# A minibinder against a Bacillaceae thioredoxin domain-containing protein

A tyrosine next to a cysteine in a surface loop marks this site on the target, a thioredoxin domain-containing protein from Bacillaceae. Nearby helices add hydrophobic and acidic side chains. All structures and outcomes here were computed from a model and, however plausible, remain untested by experiment.

Target sequence: MKNILSHKTGINIGDELPDLYFFQLDGTKVDLIKDESYILIFVSNYCLYCIDLLPEVEKIKDVSKKHKLILFSTGDSEDNIEMKKYFNWKFPVIHLTEDEMEKYFKIVKQPFCIITNKNKVKQKGVIYNHKDFIAMFNLL

Starting binder, 76 residues: SRELRRALRRIRAEAREIYREVRRESEQGAGLSPFEIFREAFRRLLAWQRAQGLDRTASDADVGKVIHEVAREFRQ

The predicted pose of the binder on its target:
């Protein structure tokens, strides 16, 4: 079941993602494509709960072959580059400030997850591990 | 602020001590990965910071930034 606080933050279920593009750590552009389905994960490199989630993000990505994973992180460029290199992640890692996470995605808590199908939010909430993600994903 | 800078100097000094300690324990024990060493050092530093009452001055984010910087020192 969803956490009540999870229902109060994040883009509302049924709503569309903002029409935005981002730049990866290497400067490569990433668009949120309307026909794609996404797993969006939002973390802070400076929060221990978020650090605990990082080793499990690859397992989260592997739950669905249809959804593309994007990791948004408040960490500065150097910290994010080291993190991506250490875990050998092949999915995009994008820097956003806490203010940008709130402005663009209505997120005020990390770690946070948004699951979309074709530009519509289907599930959202705080997740701390792979098990939390599975519970959320099974509600689709 | 001056109070924050003093707190961060203490936190950084302790972070280095903790990092050395966790690395030493890892070398003498089952062997922790670099990430596991970082995570354990971070956990110990936050606990120490709270025990010192420094959490009123330095946030968890401030502490997190310090431990990331210290980790880079130890990877060299």
């Amino acid at each position: 079941m969803k956490n009540i606080l999870s229902h109060k933050t994040g883009i509302n279920i049924g709503d569309e993602l903002p029409d935005l593009y981002f730049f990866q750590l290497d400067g490569t552009k990433v668009d949120l494509i309307k026909d794609e389905s996404y797993i969006l994960i939002f973390v802070s490199n400076y929060c221990l709960y978020c650090i605990d989630l990082l080793p499990e993000v690859e397992k989260i990505k592997d739950v669905s072959k249809k959804h593309k994973l994007i990791l948004f992180s408040t960490g500065d460029s150097e910290d994010n580059i080291e993190m991506k290199k250490y875990f050998n992640w092949k999915f995009p890692v994008i820097h956003l400030t806490e203010d940008e996470m709130e402005k663009y995605f209505k997120i005020v808590k990390q770690p946070f997850c948004i699951i979309t199908n074709k530009n519509k939010v289907k599930q959202k909430g705080v997740i701390y591990n792979h098990k939390d993600f599975i519970a959320m994903f099974n509600l689709l | 602020s001056r109070e924050l800078r003093r707190a961060l100097r203490r936190i950084r000094a302790e972070a280095r001590e903790i990092y050395r300690e966790v690395r030493r324990e890892s070398e003498q024990g089952a062997g922790l990965s670099p990430f596991e060493i970082f995570r354990e050092a971070f956990r110990r530093l936050l606990a120490w910071q709270r025990a010192q009452g420094l959490d009123r001055t330095a946030s968890d984010a401030d502490v997190g930034k310090v431990i990331h910087e210290v980790a880079r020192e130890f990877r060299q």

Each mutant was made from the best design so far, called the parent, and compared with it. All substitutions were in the binder.

## 1. p.Phe38Trp and p.Arg39Tyr

Phe38 and Arg39, on binder helix 2, both rested against target Ile51. Predicted affinity fell sharply, and the parent was kept. The binder adopted a different pose, with Trp38 also reaching target Asn45 and Tyr46, and Tyr39 reaching Tyr86 and Phe87. The original pose may have lacked room for both rings.

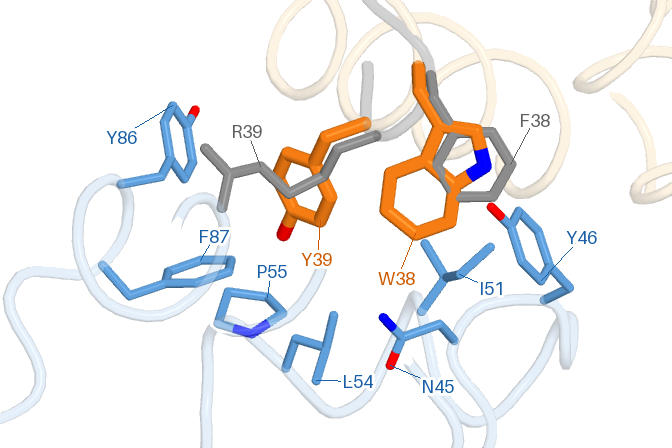
p.Phe38Trp and p.Arg39Tyr near target Tyr46, Ile51 and Tyr86, with the parent overlaid on the new pose (old side chains gray, new orange, target residues blue). The close-ups each come from a single predicted structure, whose polar contacts are dashed; the text follows the consensus of the predictions, so the two can differ.

## 2. p.Pro34Glu and p.Ile37Leu

On helix 2, Pro34 lay against target Tyr86, while Ile37 had no lasting target contact. The mutant ranked better and became the parent. Glu34 only grazed Tyr86 and Leu37 stayed off the interface, so the contacts did not explain the gain.

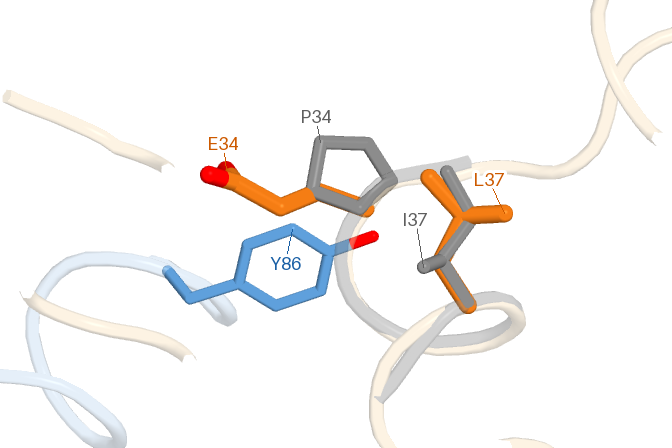
p.Pro34Glu and p.Ile37Leu with target Tyr86.

## 3. p.Arg2Glu

Arg2, on helix 1, lay outside the interface. Computed binding was essentially unchanged, and the parent stayed. Glu2 found no partner on the target either, probably why reversing the charge mattered little.

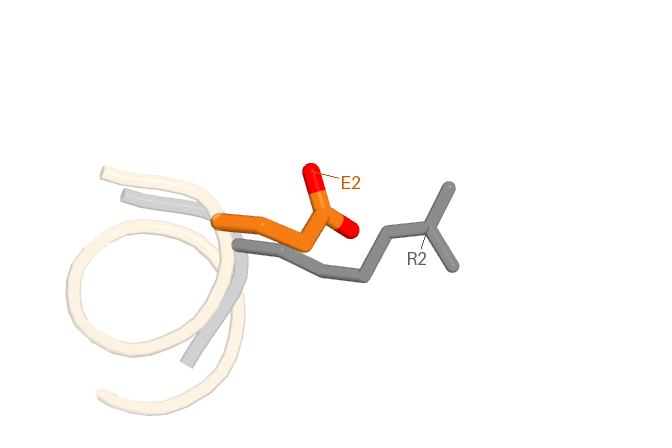
p.Arg2Glu, with no target residue near enough to show.

## 4. p.Arg39Leu and p.Phe42Tyr

Arg39 touched target Ile51, and Phe42, a helical turn further on, sat among target Tyr46, Leu48 and Ile51. The pair was predicted to weaken binding greatly and was dropped. No reliable pose emerged. Burying a tyrosine hydroxyl in a hydrophobic patch may have been costly, though Leu39 could have contributed.

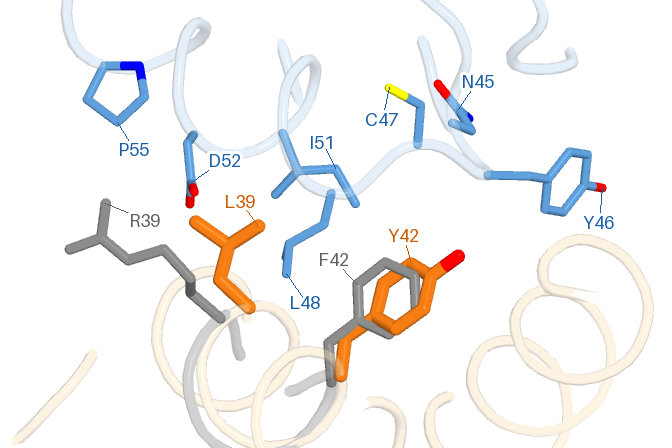
p.Arg39Leu and p.Phe42Tyr with target Tyr46, Leu48 and Ile51.

## 5. p.Phe38Tyr and p.Ala61Tyr

Phe38 contacted target Ile51 and Met83, while Ala61, on helix 3, just brushed target Tyr46. Predicted affinity rose, and both substitutions were carried forward.

Tyr38 kept the Ile51 contact and hydrogen-bonded to the backbone of target Asn45. Tyr61 lay against target Tyr46 and Glu98, hydrogen-bonding to the latter. Other contacts shifted: binder Phe35 gained target Leu54, His68 traded its hydrogen bond to Asn45 for one to target Asp79, and binder Lys65 and Arg72 lost salt bridges to Asp76 and Glu82, respectively. Tyrosine's ring and hydroxyl plausibly suited these partly polar surroundings, but neither substitution was tested alone.

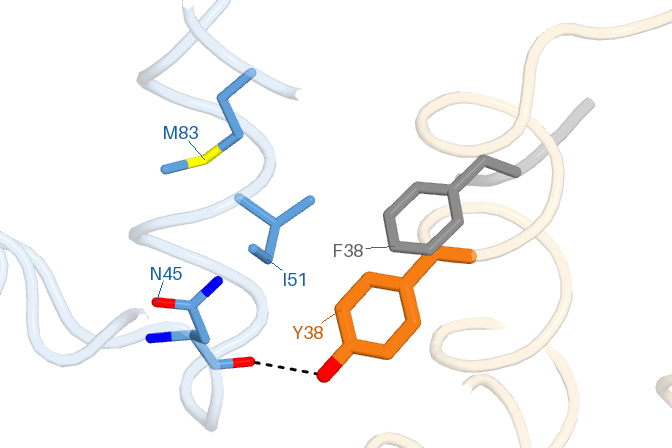
p.Phe38Tyr with target Asn45, Ile51 and Met83.

## 6. p.Phe42Thr

Binder Phe42 now nestled among target Tyr46, Cys47, Leu48 and Ile51. With threonine there, the mutant ranked far worse and was discarded. It could not be placed with confidence. A small, polar side chain probably could not cover the surface that the ring had buried.

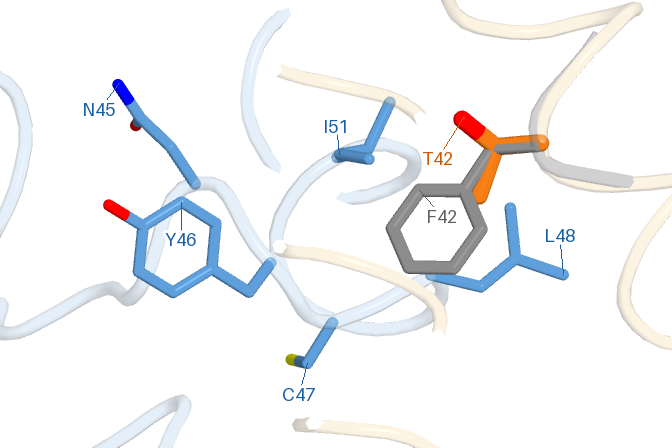
p.Phe42Thr with target Tyr46, Cys47, Leu48 and Ile51.

## 7. p.Tyr61Val and p.Gly64Val

On helix 3, Tyr61 engaged target Tyr46 and Glu98, and Gly64 skimmed Tyr46. Computed binding went down steeply, so the parent remained. The pose was uncertain. Val61 could not supply tyrosine's hydrogen bond, and Val64 may have crowded Tyr46; either could have been responsible.

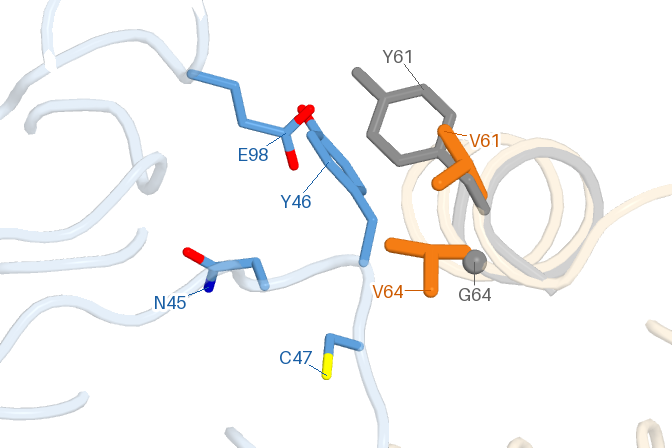
p.Tyr61Val and p.Gly64Val overlaid on the parent's pose, with target Tyr46 and Glu98.

## 8. p.Ser33Thr and p.Arg75Phe

Ser33, in a binder loop, touched target Tyr86, while Arg75, on helix 3, formed salt bridges with target Asp79 and Glu82. The mutant was inferior by the score and was not kept. Thr33 added a hydrogen bond to Tyr86, but Phe75 made no stable contact, and binder Phe35 lost target Leu54. Removing a positive charge beside an acidic patch seemed the likelier cause.

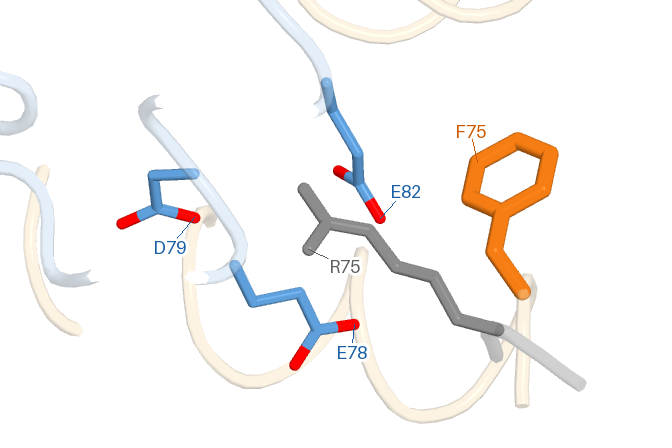
p.Arg75Phe with target Glu78, Asp79 and Glu82.

## 9. p.Arg39Phe and p.Tyr61Arg

Arg39 leaned on target Ile51, and Tyr61 spanned target Tyr46 and Glu98. Predicted affinity fell a long way, leaving the parent in place. Phe39 touched target Leu48 and Ile51, while Arg61 formed a salt bridge with Glu98 but missed Tyr46. Binder Phe35 exchanged target Pro55 for Met83, and Phe42 lost target Cys47. The new charge pair apparently could not offset the altered packing.

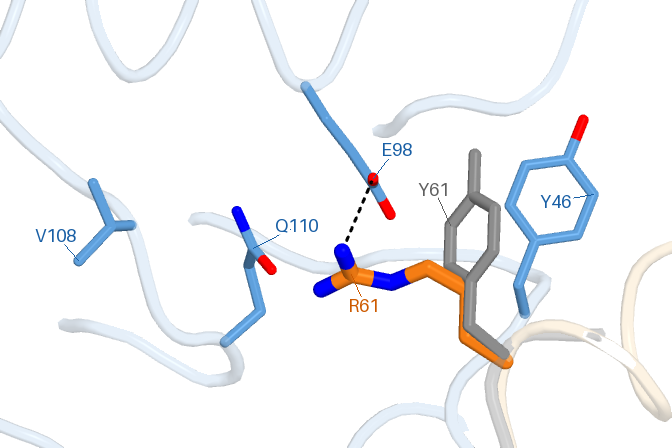
p.Tyr61Arg with target Tyr46, Glu98, Val108 and Gln110.

## 10. p.Phe35Leu and p.Arg43His

On helix 2, Phe35 covered target Ile51, Leu54, Pro55, Tyr86 and Phe87, and Arg43 touched target Leu48. This mutant ranked worse and was set aside. His43 still met Leu48, but Leu35 retained only Tyr86 and Phe87 from its patch. That loss probably outweighed a new hydrogen bond from its backbone to target Glu82 and a salt bridge between binder Arg39 and target Asp52.

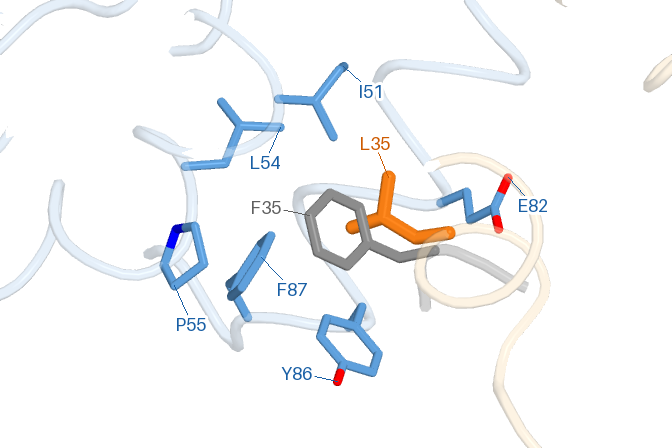
p.Phe35Leu with target Ile51, Leu54, Pro55, Tyr86 and Phe87.

## 11. p.Glu36Val

Glu36, on helix 2, lay against target Tyr86 and hydrogen-bonded to it. Predicted affinity held about level, and the parent was retained. Val36 preserved the packing without the hydrogen bond, suggesting that the bond added little.

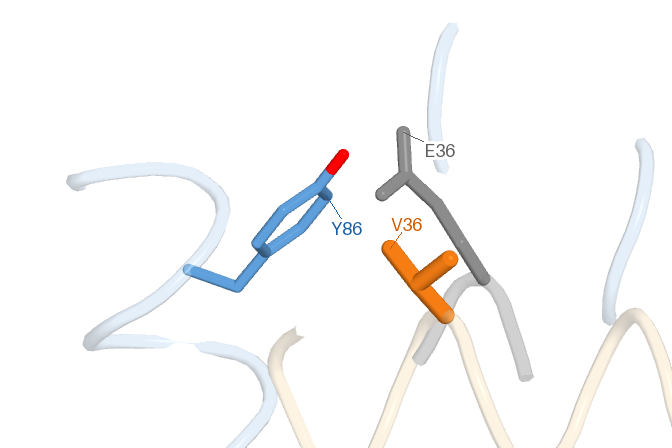
p.Glu36Val with target Tyr86.

## 12. p.Lys65Met

Lys65, on helix 3, rested on target Tyr46. The mutant ranked about the same and was not adopted. Met65 made the same contact, so a long, flexible side chain seemed to serve with or without a charge.

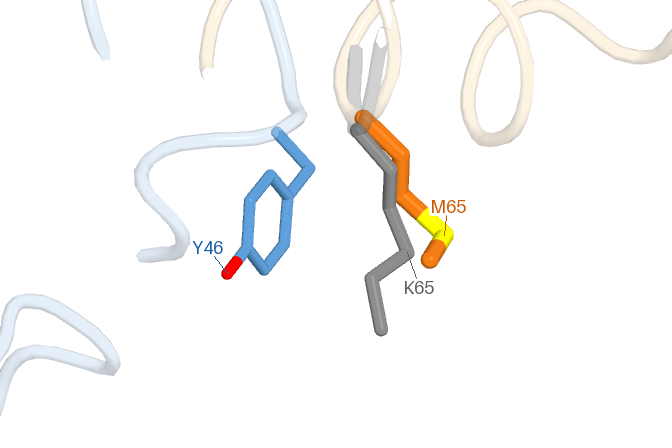
p.Lys65Met with target Tyr46.

## 13. p.Phe35Arg and p.Arg39Leu

Phe35 occupied the hydrophobic patch around target Ile51 and Phe87, with Arg39 also touching Ile51. The mutant was far inferior by the score and was dropped. No dependable pose was found. Arginine's charge probably suited that patch poorly, although Leu39, also present in mutant 4, could have shared the blame.

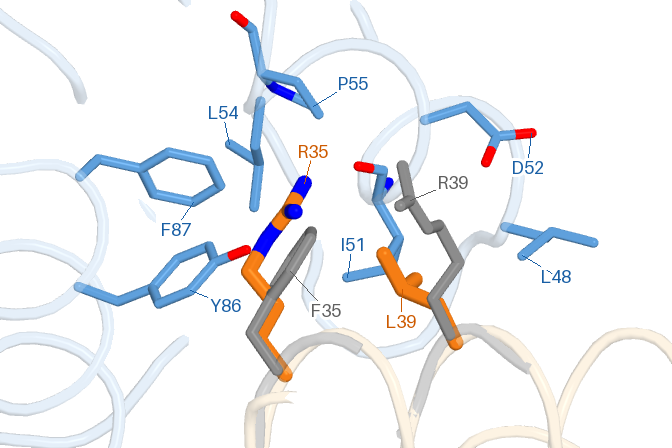
p.Phe35Arg and p.Arg39Leu overlaid on the parent's pose, with target Ile51, Leu54, Tyr86 and Phe87.

## 14. p.Phe42Tyr and p.His68Arg

Phe42 sat against target Tyr46, Cys47, Leu48 and Ile51. His68, on helix 3, also touched Tyr46 and hydrogen-bonded to target Asp79. Computed binding went down sharply, and the parent stood. The pose was too uncertain to assign contacts. A second poor result with Tyr42 cast suspicion on its hydroxyl, but the longer Arg68 might also have interfered.

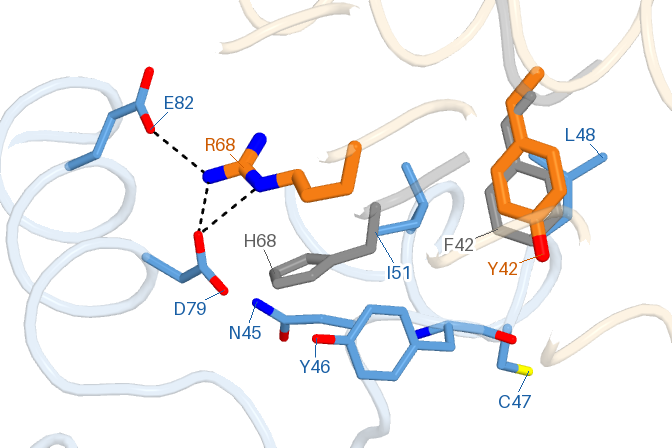
p.Phe42Tyr and p.His68Arg with target Tyr46, Leu48, Ile51 and Asp79.

## 15. p.Ala58Val

Ala58, in the loop before helix 3, had no persistent target contact. The substitution was predicted to strengthen binding, and this mutant became the parent. Val58 also stayed off the interface, but nearby Tyr61 gained packing and a hydrogen bond with target Ser44. The branched side chain may have steadied the loop and helped position Tyr61.

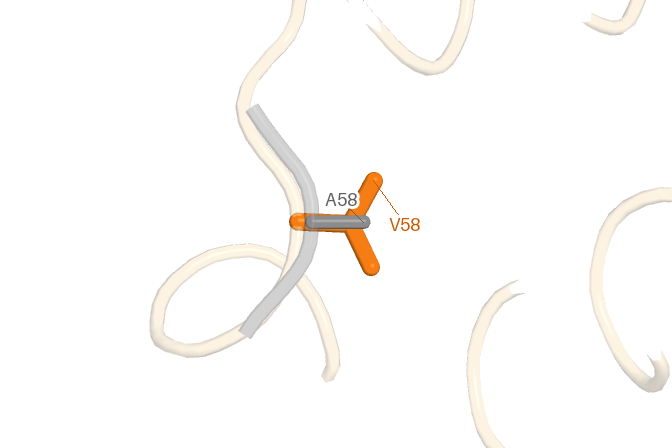
p.Ala58Val, with no target residue near enough to show.

## 16. p.Phe42Leu and p.Tyr61Glu

Phe42 contacted target Tyr46, Cys47, Leu48 and Ile51, while Tyr61 lay on Tyr46 and hydrogen-bonded to target Ser44 and Glu98. Predicted affinity fell, and neither substitution was kept. Leu42 reached only Leu48, and Glu61 brought a negative charge close to Glu98. Reduced packing and repulsion probably both hurt, despite a new salt bridge from binder Arg39 to target Asp52.

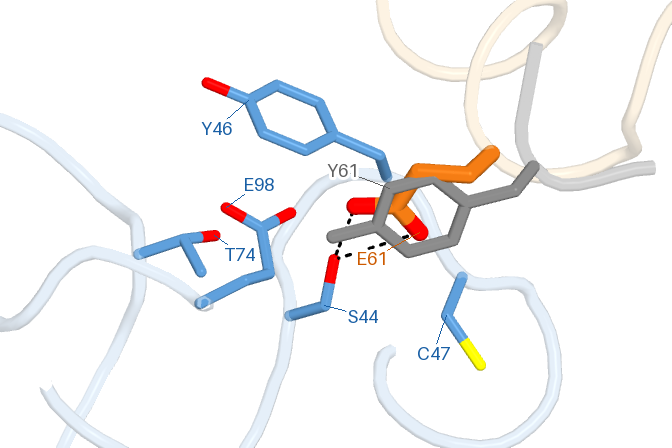
p.Tyr61Glu with target Ser44, Tyr46 and Glu98.

## The resulting design

Mutant 15 was the best overall and ranked far better than the start, with a confidently predicted interface. It carried p.Pro34Glu, p.Ile37Leu, p.Phe38Tyr, p.Ala58Val and p.Ala61Tyr.

Final sequence: SRELRRALRRIRAEAREIYREVRRESEQGAGLSEFELYREAFRRLLAWQRAQGLDRTVSDYDVGKVIHEVAREFRQ

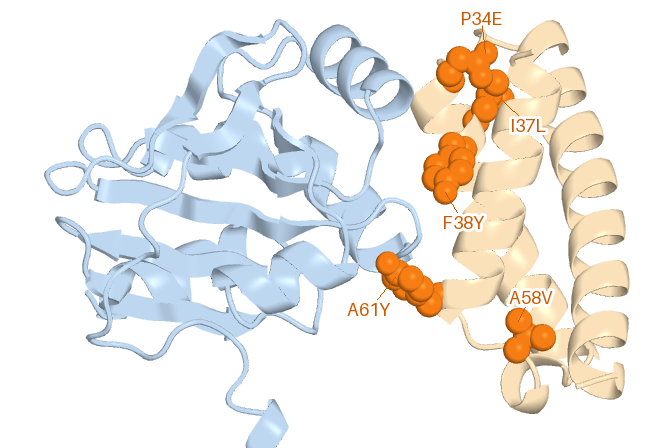
The final complex, with the target pale blue, the binder pale orange and side chains that differ from the start as orange spheres.

## What the target wants from a binder

The predictions favored two phenylalanines on binder helix 2: Phe35 against target Ile51, Leu54, Pro55, Tyr86 and Phe87, and Phe42 against target Tyr46, Cys47, Leu48 and Ile51. They also favored the jointly introduced tyrosines at 38 and 61, which combined packing with hydrogen bonds to target Asn45, Ser44 and Glu98, and valine in the loop at 58. Binder His68, Arg72 and Arg75 complemented the acidic surface around target Asp79, while positions 36 and 65 tolerated uncharged replacements.

The predictions disfavored smaller or more polar side chains at 35 and 42, replacement of Arg39 or Tyr61, and loss of the charge at 75. Of these, only p.Phe42Thr was tested alone, making it the clearest substitution to avoid.